User: What surface does this minibinder cover on its target, a lipocalin-like domain-containing protein from Flavobacteriia?

Target: MKRILTLLLIGFLISSCSNDDDISNQIIGNWKLTEAKFYGIEGEGSIDYSDENIIYNFKANGILVVSGGDNAGYTNGEYEYFFGEDHLGGNTDPKVLLVKINNSKWTYDLTNKKMTLGQSYVDGPNLIFERK

Starting binder: SKLLEYIEKFKASNDEKTRKMAAEQILQYLKKNPKTIKAKDYSEDTLKFLRNLMPYMQKHQDASTAMSYQFYLQKLLKSSQ

Folding the sequences together gives this model.
């Protein structure tokens, strides 16, 4: 009886690990940019970056380092970033989980180890990444 | 054409605000007319200018604008009509 309660307490503690910590760590590390997708009636398509070695390194200290990206969005260098909840649009809109790089806000999705940073909400591209 | 007007606006400007506006107008023209704009309808000097505008977009526009320009420029340059 007491052994079962102990296992349940350990299970609850493991399950009680903060999702905020897991979410905060999701973006940290090296990500290879593989594709930029564009959406529009007359301009649907993509740029395939898979053969380029474009790496986005999201450091825990709030610095993004881009390498290999001379002609693909953010040029090589360092950028301040924020990962967390913020308003995607106006200050009265609900906060959503997003990535802000300098002054640009990107929607965030991580599904099946693929990260998508998106600006299709303002007719911009969606960027597809795989963890390196 | 409107594209050539925007290109001349960019080239003639010494003001960075006007130059950025002209660059955005160039992108919006390419974006709105992807099936009607054809490379053969423009001089080689015009096409060379558009290729050489890419570094400006990367340096002076945000990353999403630069990627959009790259995409629509590629579509123009691949047009055979």
């Amino acid at each position: 009886m007491k052994r079962i309660l102990t296992l349940l307490l350990i299970g609850f503690l493991i399950s009680s690990c903060s999702n905020d910590d897991d979410i905060s760590n999701q973006i940290i590390g090296n990500w290879k940019l593989t594709e930029a997708k564009f959406y529009g009636i007359e301009g649907e398509g993509s740029i395939d970056y898979s053969d380029e070695n474009i790496i986005y390194n999201f450091k825990a200290n709030g610095i993004l380092v881009v390498s290999g990206g001379d002609n693909a969005g953010y040029t090589n260098g360092e950028y301040e970033y924020f990962f967390g909840e913020d308003h995607l649009g106006g200050n009265t809109d609900p906060k959503v989980l997003l990535v802000k790089i300098n002054n640009s806000k990107w929607t965030y999705d991580l599904t099946n180890k693929k990260m998508t940073l998106g600006q299709s909400y303002v007719d911009g591209p969606n960027l597809i990444f795989e963890r390196k | 054409s409107k594209l050539l007007e925007y290109i001349e606006k960019f080239k003639a400007s010494n003001d960075e605000k006007t130059r950025k506006m002209a660059a955005e107008q160039i992108l919006q023209y390419l974006k709105k007319n992807p099936k009607t704009i054809k490379a053969k309808d423009y001089s080689e000097d015009t096409l060379k200018f558009l290729r050489n505008l890419m570094p400006y977009m990367q340096k002076h526009q945000d990353a999403s604008t630069a990627m959009s320009y790259q995409f629509y420029l590629q579509k123009l340059l691949k047009s055979s009509q």

Advisor: It covers strand residues, including target Phe38, Ile47, Trp106 and Leu127, and the loops around target Gly73 and Pro125. The binder's fourth helix supplies most contacts, through Ala63, Ser64, Met67, Gln70 and Phe71. All structures and binding outcomes here are computed predictions, not measurements.

User: Are the binder substitutions Lys31→Tyr and Ala63→Phe harmful or helpful?

Advisor: Very harmful, the predictions suggest. Originally, Lys31 in the second helix hydrogen-bonds to the backbone of target Asp123, and Ala63 rests against target Gly73 and Tyr74. The variant has no reliable placement. A ring may not fit where a methyl sits, though either substitution could be responsible.

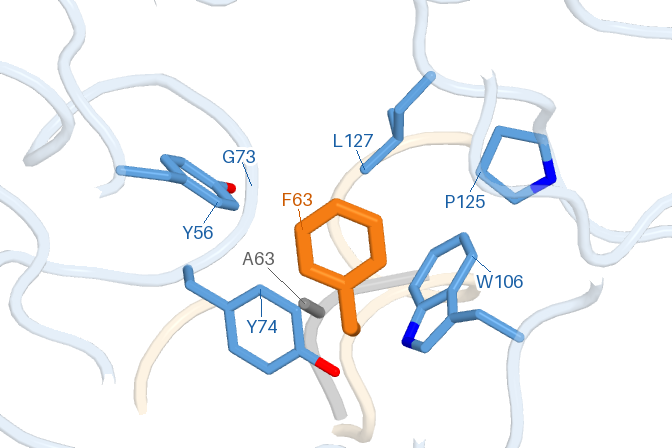
Ala63→Phe near target Gly73, Tyr74 and Trp106, with the old side chain gray, the new one orange and target residues blue. Each close-up shows one of several predicted models, with close polar atoms joined by dashes; a bond that most other predictions lack is treated as absent in the text.

User: Do Ala63→Asn and Phe71→Trp improve recognition of the target?

Advisor: No, predicted recognition worsens sharply. Binder Phe71 lies across target Phe38, Gly45, Ser46 and Ile47. Both substitutions enlarge side chains already touching the target, so crowding is plausible, but the new contacts are uncertain.

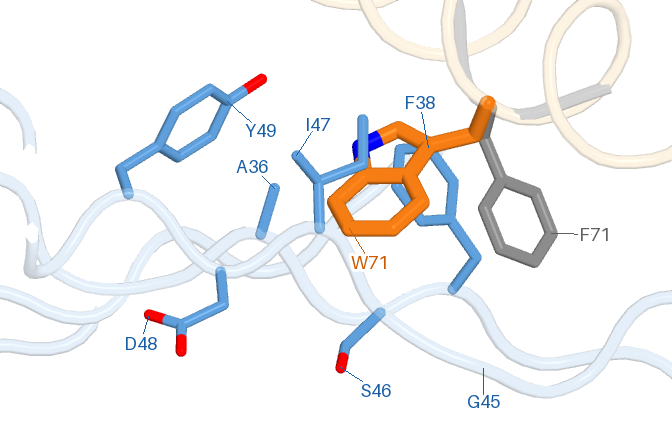
Phe71→Trp, overlaid on the earlier pose, near target Phe38 and Ile47.

User: Does binding rise after Pro34→Leu and Phe71→Ile?

Advisor: No, it is predicted to fall steeply, with no dependable pose. The binder gives up a rigid loop proline touching target Glu42 and a flat ring on the target's strands. Either loss could matter.

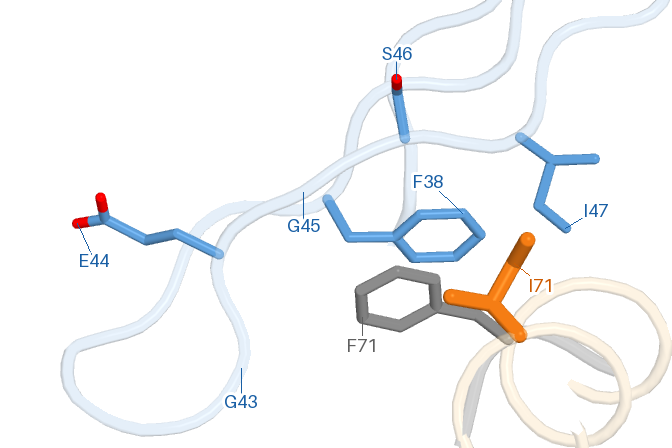
Phe71→Ile, overlaid on the earlier pose, near target Phe38, Gly45 and Ile47.

User: Is binding diminished with Asn33→Leu and Ala63→Asp?

Advisor: Yes, greatly, in the prediction, and the binder's position becomes unclear. Its loop residue Asn33 has no consistent contact to lose. That casts suspicion on Asp63, whose charge would be costly to bury against target Gly73 and Tyr74.

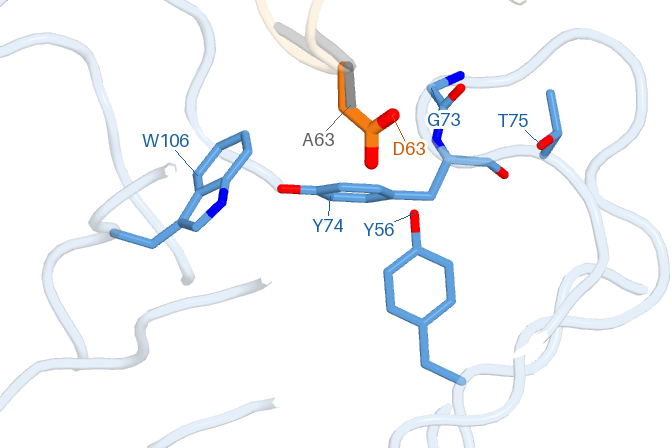
Ala63→Asp, overlaid on the earlier pose, near target Gly73 and Tyr74.

User: True or false: relative to the running best, Ala63→Leu with Ser68→Asp would favor binding.

Advisor: False; predicted binding is strongly disfavored, and no clear arrangement emerges. Binder Ser68 only grazes target Phe38 and Pro125. Aspartate would put charge beside those nonpolar rings, while leucine may overfill alanine's space.

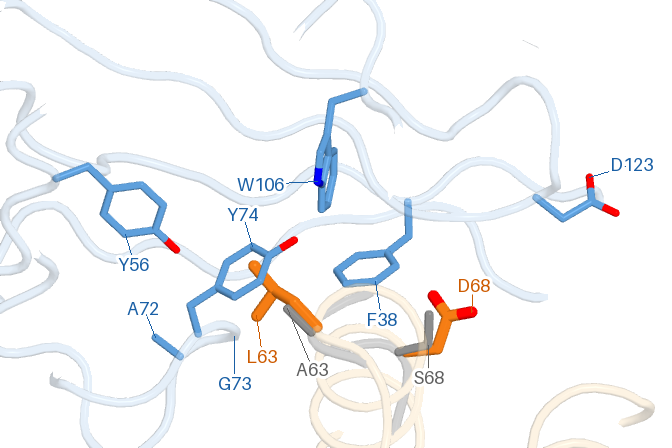
Ala63→Leu and Ser68→Asp, overlaid on the earlier pose, near target Phe38, Tyr74 and Asp123.

User: Do Pro34→Lys and Ala63→Gln hurt or help?

Advisor: They are predicted to hurt badly. Lysine could in principle pair with target Glu42, which the proline touches, but no trustworthy pose supports that. Again, a larger residue at binder position 63 accompanies a large loss.

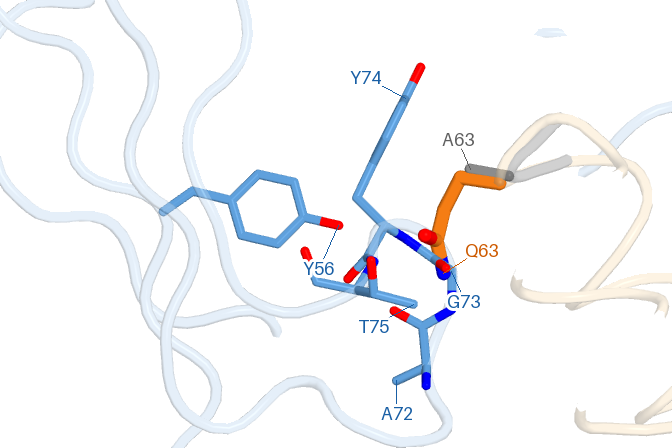
Ala63→Gln, overlaid on the earlier pose, near target Gly73 and Tyr74.

User: Is recognition improved by Gln58→Asn and Phe71→His?

Advisor: No, modelled recognition worsens. Gln58, in the binder's third helix, hydrogen-bonds to the backbone of target Asp70 and leans on target Asn71 and Thr75. The shorter asparagine hardly reaches them. Histidine keeps phenylalanine's partners, although its greater polarity may suit them less.

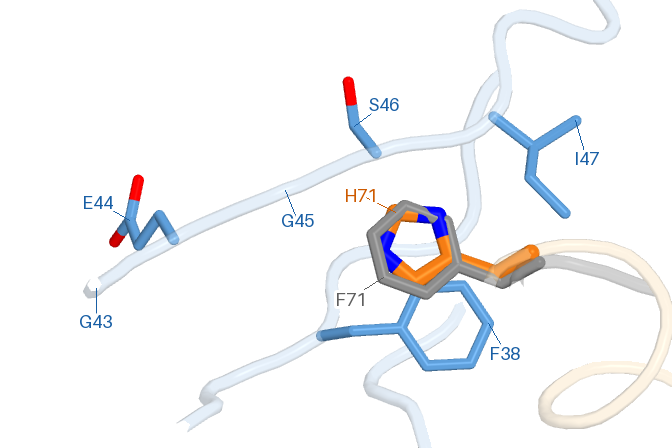
Phe71→His beside target Phe38, Gly45, Ser46 and Ile47.

User: Determine whether binding rises after Gln58→Asn and Lys75→Leu.

Advisor: No, computed binding falls. Binder Asn58 again lacks the bond to target Asp70, and the fourth helix loses Lys75's faint contact with target Glu42. Both designs with Asn58 suggest that glutamine's reach matters, though neither isolates it.

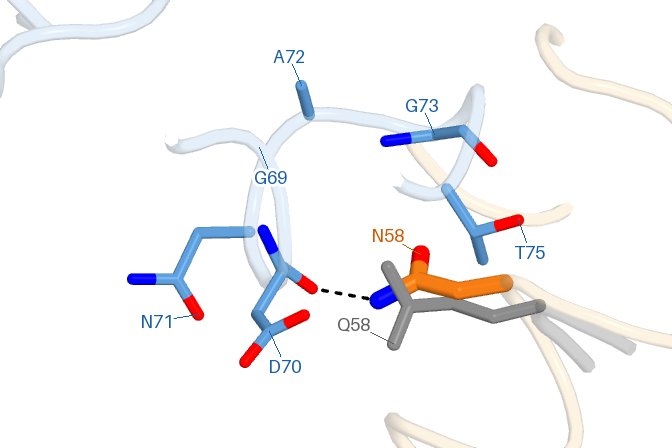
Gln58→Asn beside target Asp70, Asn71 and Thr75.

User: Is binding diminished in the design with Gln70→Tyr and Tyr72→Gln?

Advisor: No, predicted binding is about the same. Binder Gln70 touches target Ile47 and hydrogen-bonds to target Tyr49 and the Asn71 backbone. Tyr70 instead meets target Phe38 and Pro125 in a different pose, so the two are not simply interchangeable. Binder position 72 makes no lasting contact either way. The starting design remains the running best.

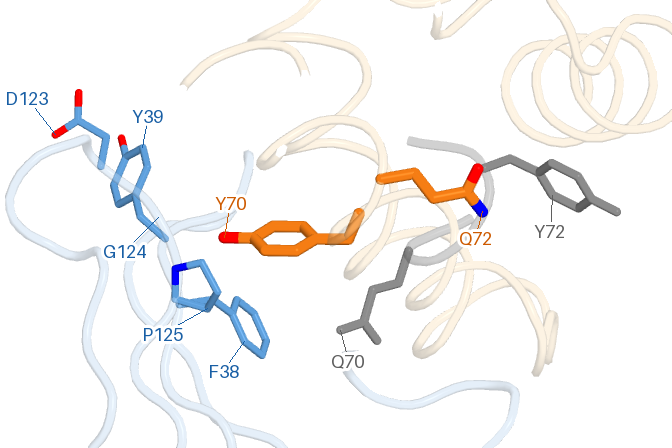
Gln70→Tyr and Tyr72→Gln, with the old binder overlaid on the new pose, near target Phe38 and Pro125.

User: True or false: Ala63→Leu with Met67→Leu would favor binding.

Advisor: False; expected binding is far poorer, without a settled pose. Binder Met67 reaches among target Phe38, Ala72, Gly73, Pro125 and Leu127. Branched leucine may fit there less well, but the substitution at 63 could explain the loss alone.

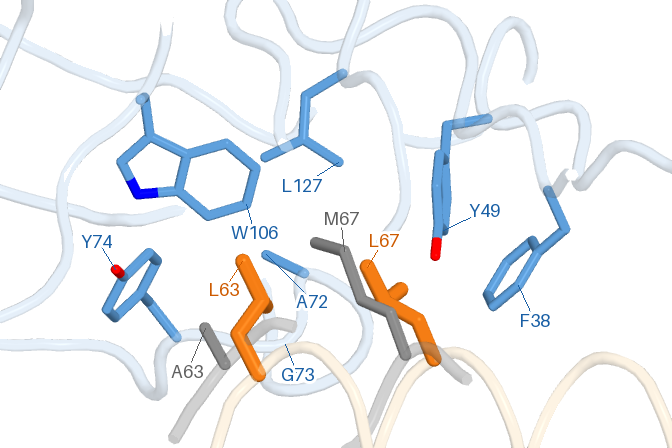
Met67→Leu and Ala63→Leu near target Phe38, Gly73 and Leu127.

User: Are Met67→Phe and Ser68→Asn harmful or helpful?

Advisor: Very helpful, according to the prediction, and this design becomes the running best. Phe67 keeps methionine's partners and adds target Leu33, Tyr49 and Trp106, apparently filling a hydrophobic pocket more completely. Asn68 sits against target Phe38 and hydrogen-bonds to the target's Asp123 backbone, so either substitution may contribute. Binder Ala66 also gains contact with target Gly73, while binder Gln58 and Ser64 lose some packing.

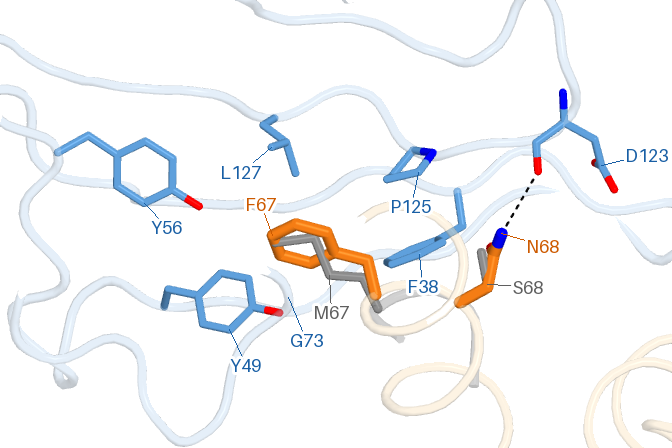
Met67→Phe and Ser68→Asn near target Phe38, Tyr49, Asp123 and Leu127.

User: Do Gln58→Ile and Phe67→Trp confer improved recognition?

Advisor: No, predicted recognition is much worse. Isoleucine touches target Gly73 and Thr75 but cannot make glutamine's hydrogen bonds, now to the backbones of target Asp70 and Ala72. Trp67 stays in the pocket, trading target Leu33 for Ala36 and Tyr74. Its bulk may shift the helix, since binder Ala63 and Ala66 lose their packing against the target loop.

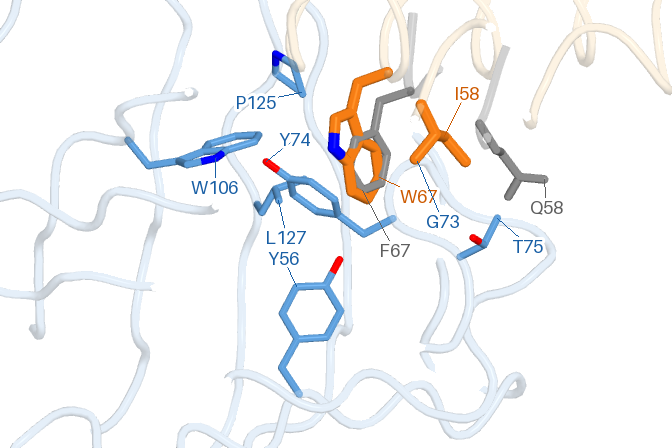
Phe67→Trp and Gln58→Ile near target Gly73, Thr75 and Trp106.

User: Determine whether binding rises after Asp62→Glu and Phe71→Tyr.

Advisor: Yes, predicted binding rises, and both substitutions join the running best. Their own contacts do not explain why: loop residue 62 still only brushes target Ser104, and Tyr71 covers the same patch as phenylalanine. Elsewhere, binder Pro34 gains target Ile41 and binder Phe67 gains target Tyr74, perhaps through a subtle change in seating.

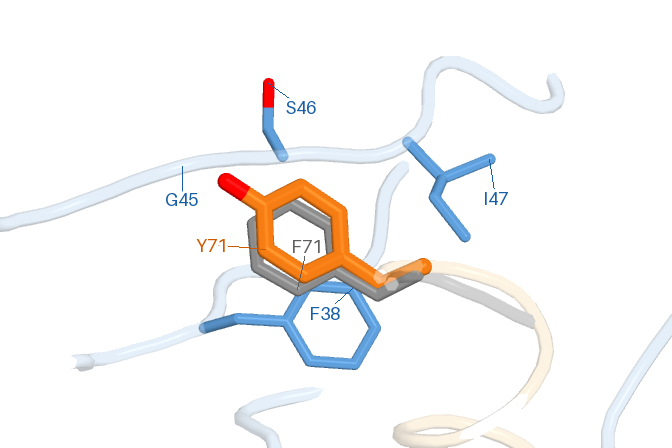
Phe71→Tyr beside target Phe38, Gly45, Ser46 and Ile47.

User: Is binding diminished with Met54→Phe and Phe67→Val?

Advisor: Yes, modelled binding is greatly diminished. Valine retains only target Phe38 and Pro125, probably leaving much of the pocket empty. In the third helix, Phe54 turns a glancing contact with target Ala72 into packing against target Asn71 and Ala72, which evidently does not compensate.

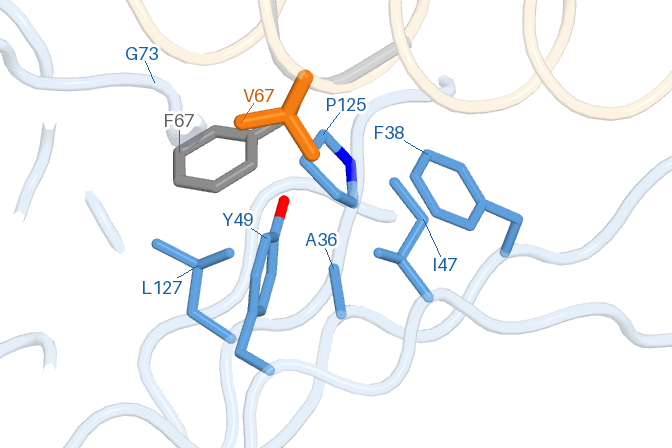
Phe67→Val near target Phe38, Tyr49, Pro125 and Leu127.

User: True or false: Phe67→Val with Gln74→Leu would favor binding.

Advisor: False; the prediction is far less favorable. Val67 reaches only target Phe38, Pro125 and Leu127, and binder Asn68 loses its bond to target Asp123. Binder position 74 skims target Ile47 before and after, so the underfilled pocket is the likelier cause.

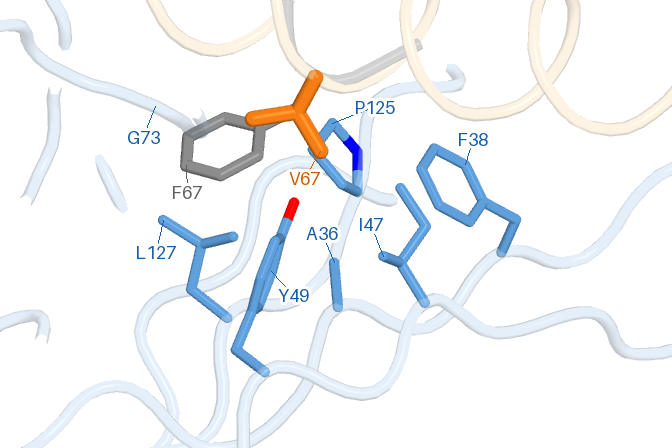
Phe67→Val with target Phe38, Ile47, Pro125 and Leu127.

User: Would Lys31→Ile and Tyr71→Ile be harmful or helpful?

Advisor: Very harmful, as computed. By now binder Lys31 only brushes target Ile41 and Asp123, and Ile31 scarcely meets target Glu42. Ile71 keeps tyrosine's partners, but a branched side chain may cover them less well than a flat ring. The contacts of binder Pro34 with target Ile41 and binder Phe67 with target Tyr74 also disappear.

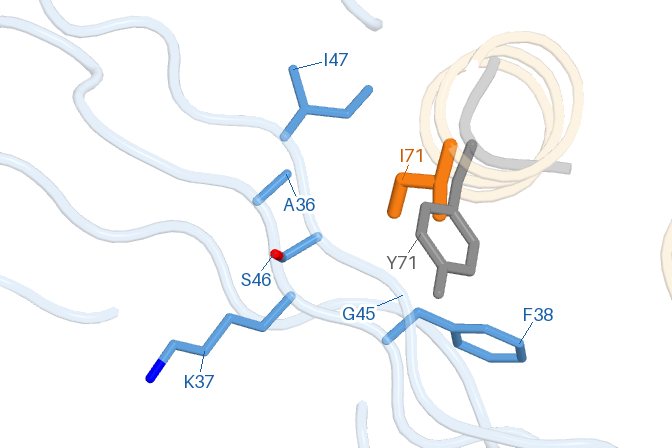
Tyr71→Ile beside target Phe38, Gly45 and Ile47.

User: Does recognition improve with Ala63→Trp and Tyr71→Asn?

Advisor: No, it is predicted to worsen severely, leaving the pose unresolved. Tryptophan probably cannot fit where alanine meets target Tyr74, and asparagine removes the ring covering target Phe38 and Ile47.

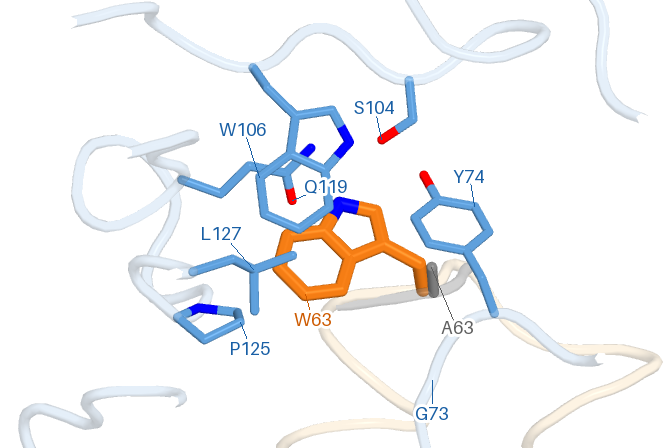
Ala63→Trp, overlaid on the earlier pose, near target Tyr74 and Trp106.

User: Does binding rise after Lys35→Ala and Gln74→Phe?

Advisor: No, expected binding falls. Binder loop residue Lys35 lies against target Glu42, which alanine hardly reaches, so a favorable charge pairing may be lost. Phe74 does not maintain even glutamine's light contact with target Ile47.

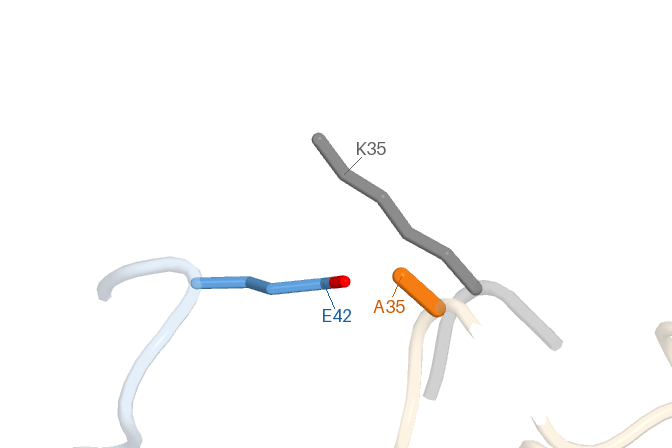
Lys35→Ala beside target Glu42.

User: Which design is best overall?

Advisor: The one carrying Asp62→Glu, Met67→Phe, Ser68→Asn and Phe71→Tyr. Its predicted binding is far better than the starting design's, and its interface is modelled with confidence.

Final binder: SKLLEYIEKFKASNDEKTRKMAAEQILQYLKKNPKTIKAKDYSEDTLKFLRNLMPYMQKHQEASTAFNYQYYLQKLLKSSQ

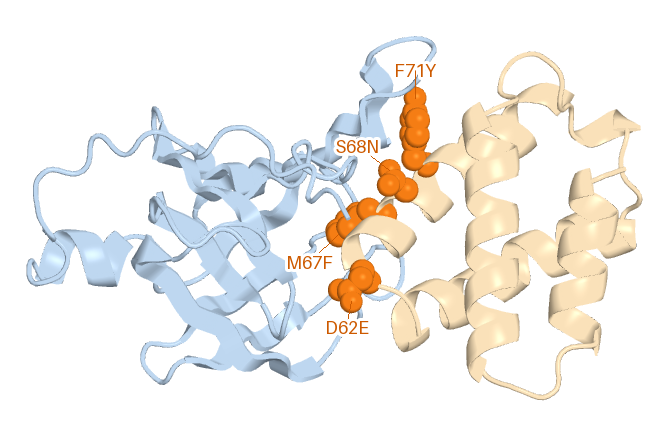
The final complex, with the target pale blue, the binder pale orange and side chains that differ from the start as orange spheres.

User: What does this target want from a binder?

Advisor: The predictions favor a helix presenting two aromatic rings. Phenylalanine at 67 fills the pocket lined by target Leu33, Phe38, Tyr49, Trp106 and Leu127, while tyrosine or phenylalanine at 71 covers target Phe38 and Gly45 through Ile47. Alanine is favored at 63, close against target Tyr74.

Around that core, they favor polar side chains that reach hydrogen-bond partners: binder Gln58, Asn68 and Gln70 to the target's loop backbones, and binder Ser64 to target Gln119. Binder Pro34 and Lys35 cover the edge at target Glu42.

They argue against enlarging binder position 63, placing valine or tryptophan at 67, removing the ring at 71 or shortening Gln58. Because the substitutions come in pairs, each of these preferences remains an inference.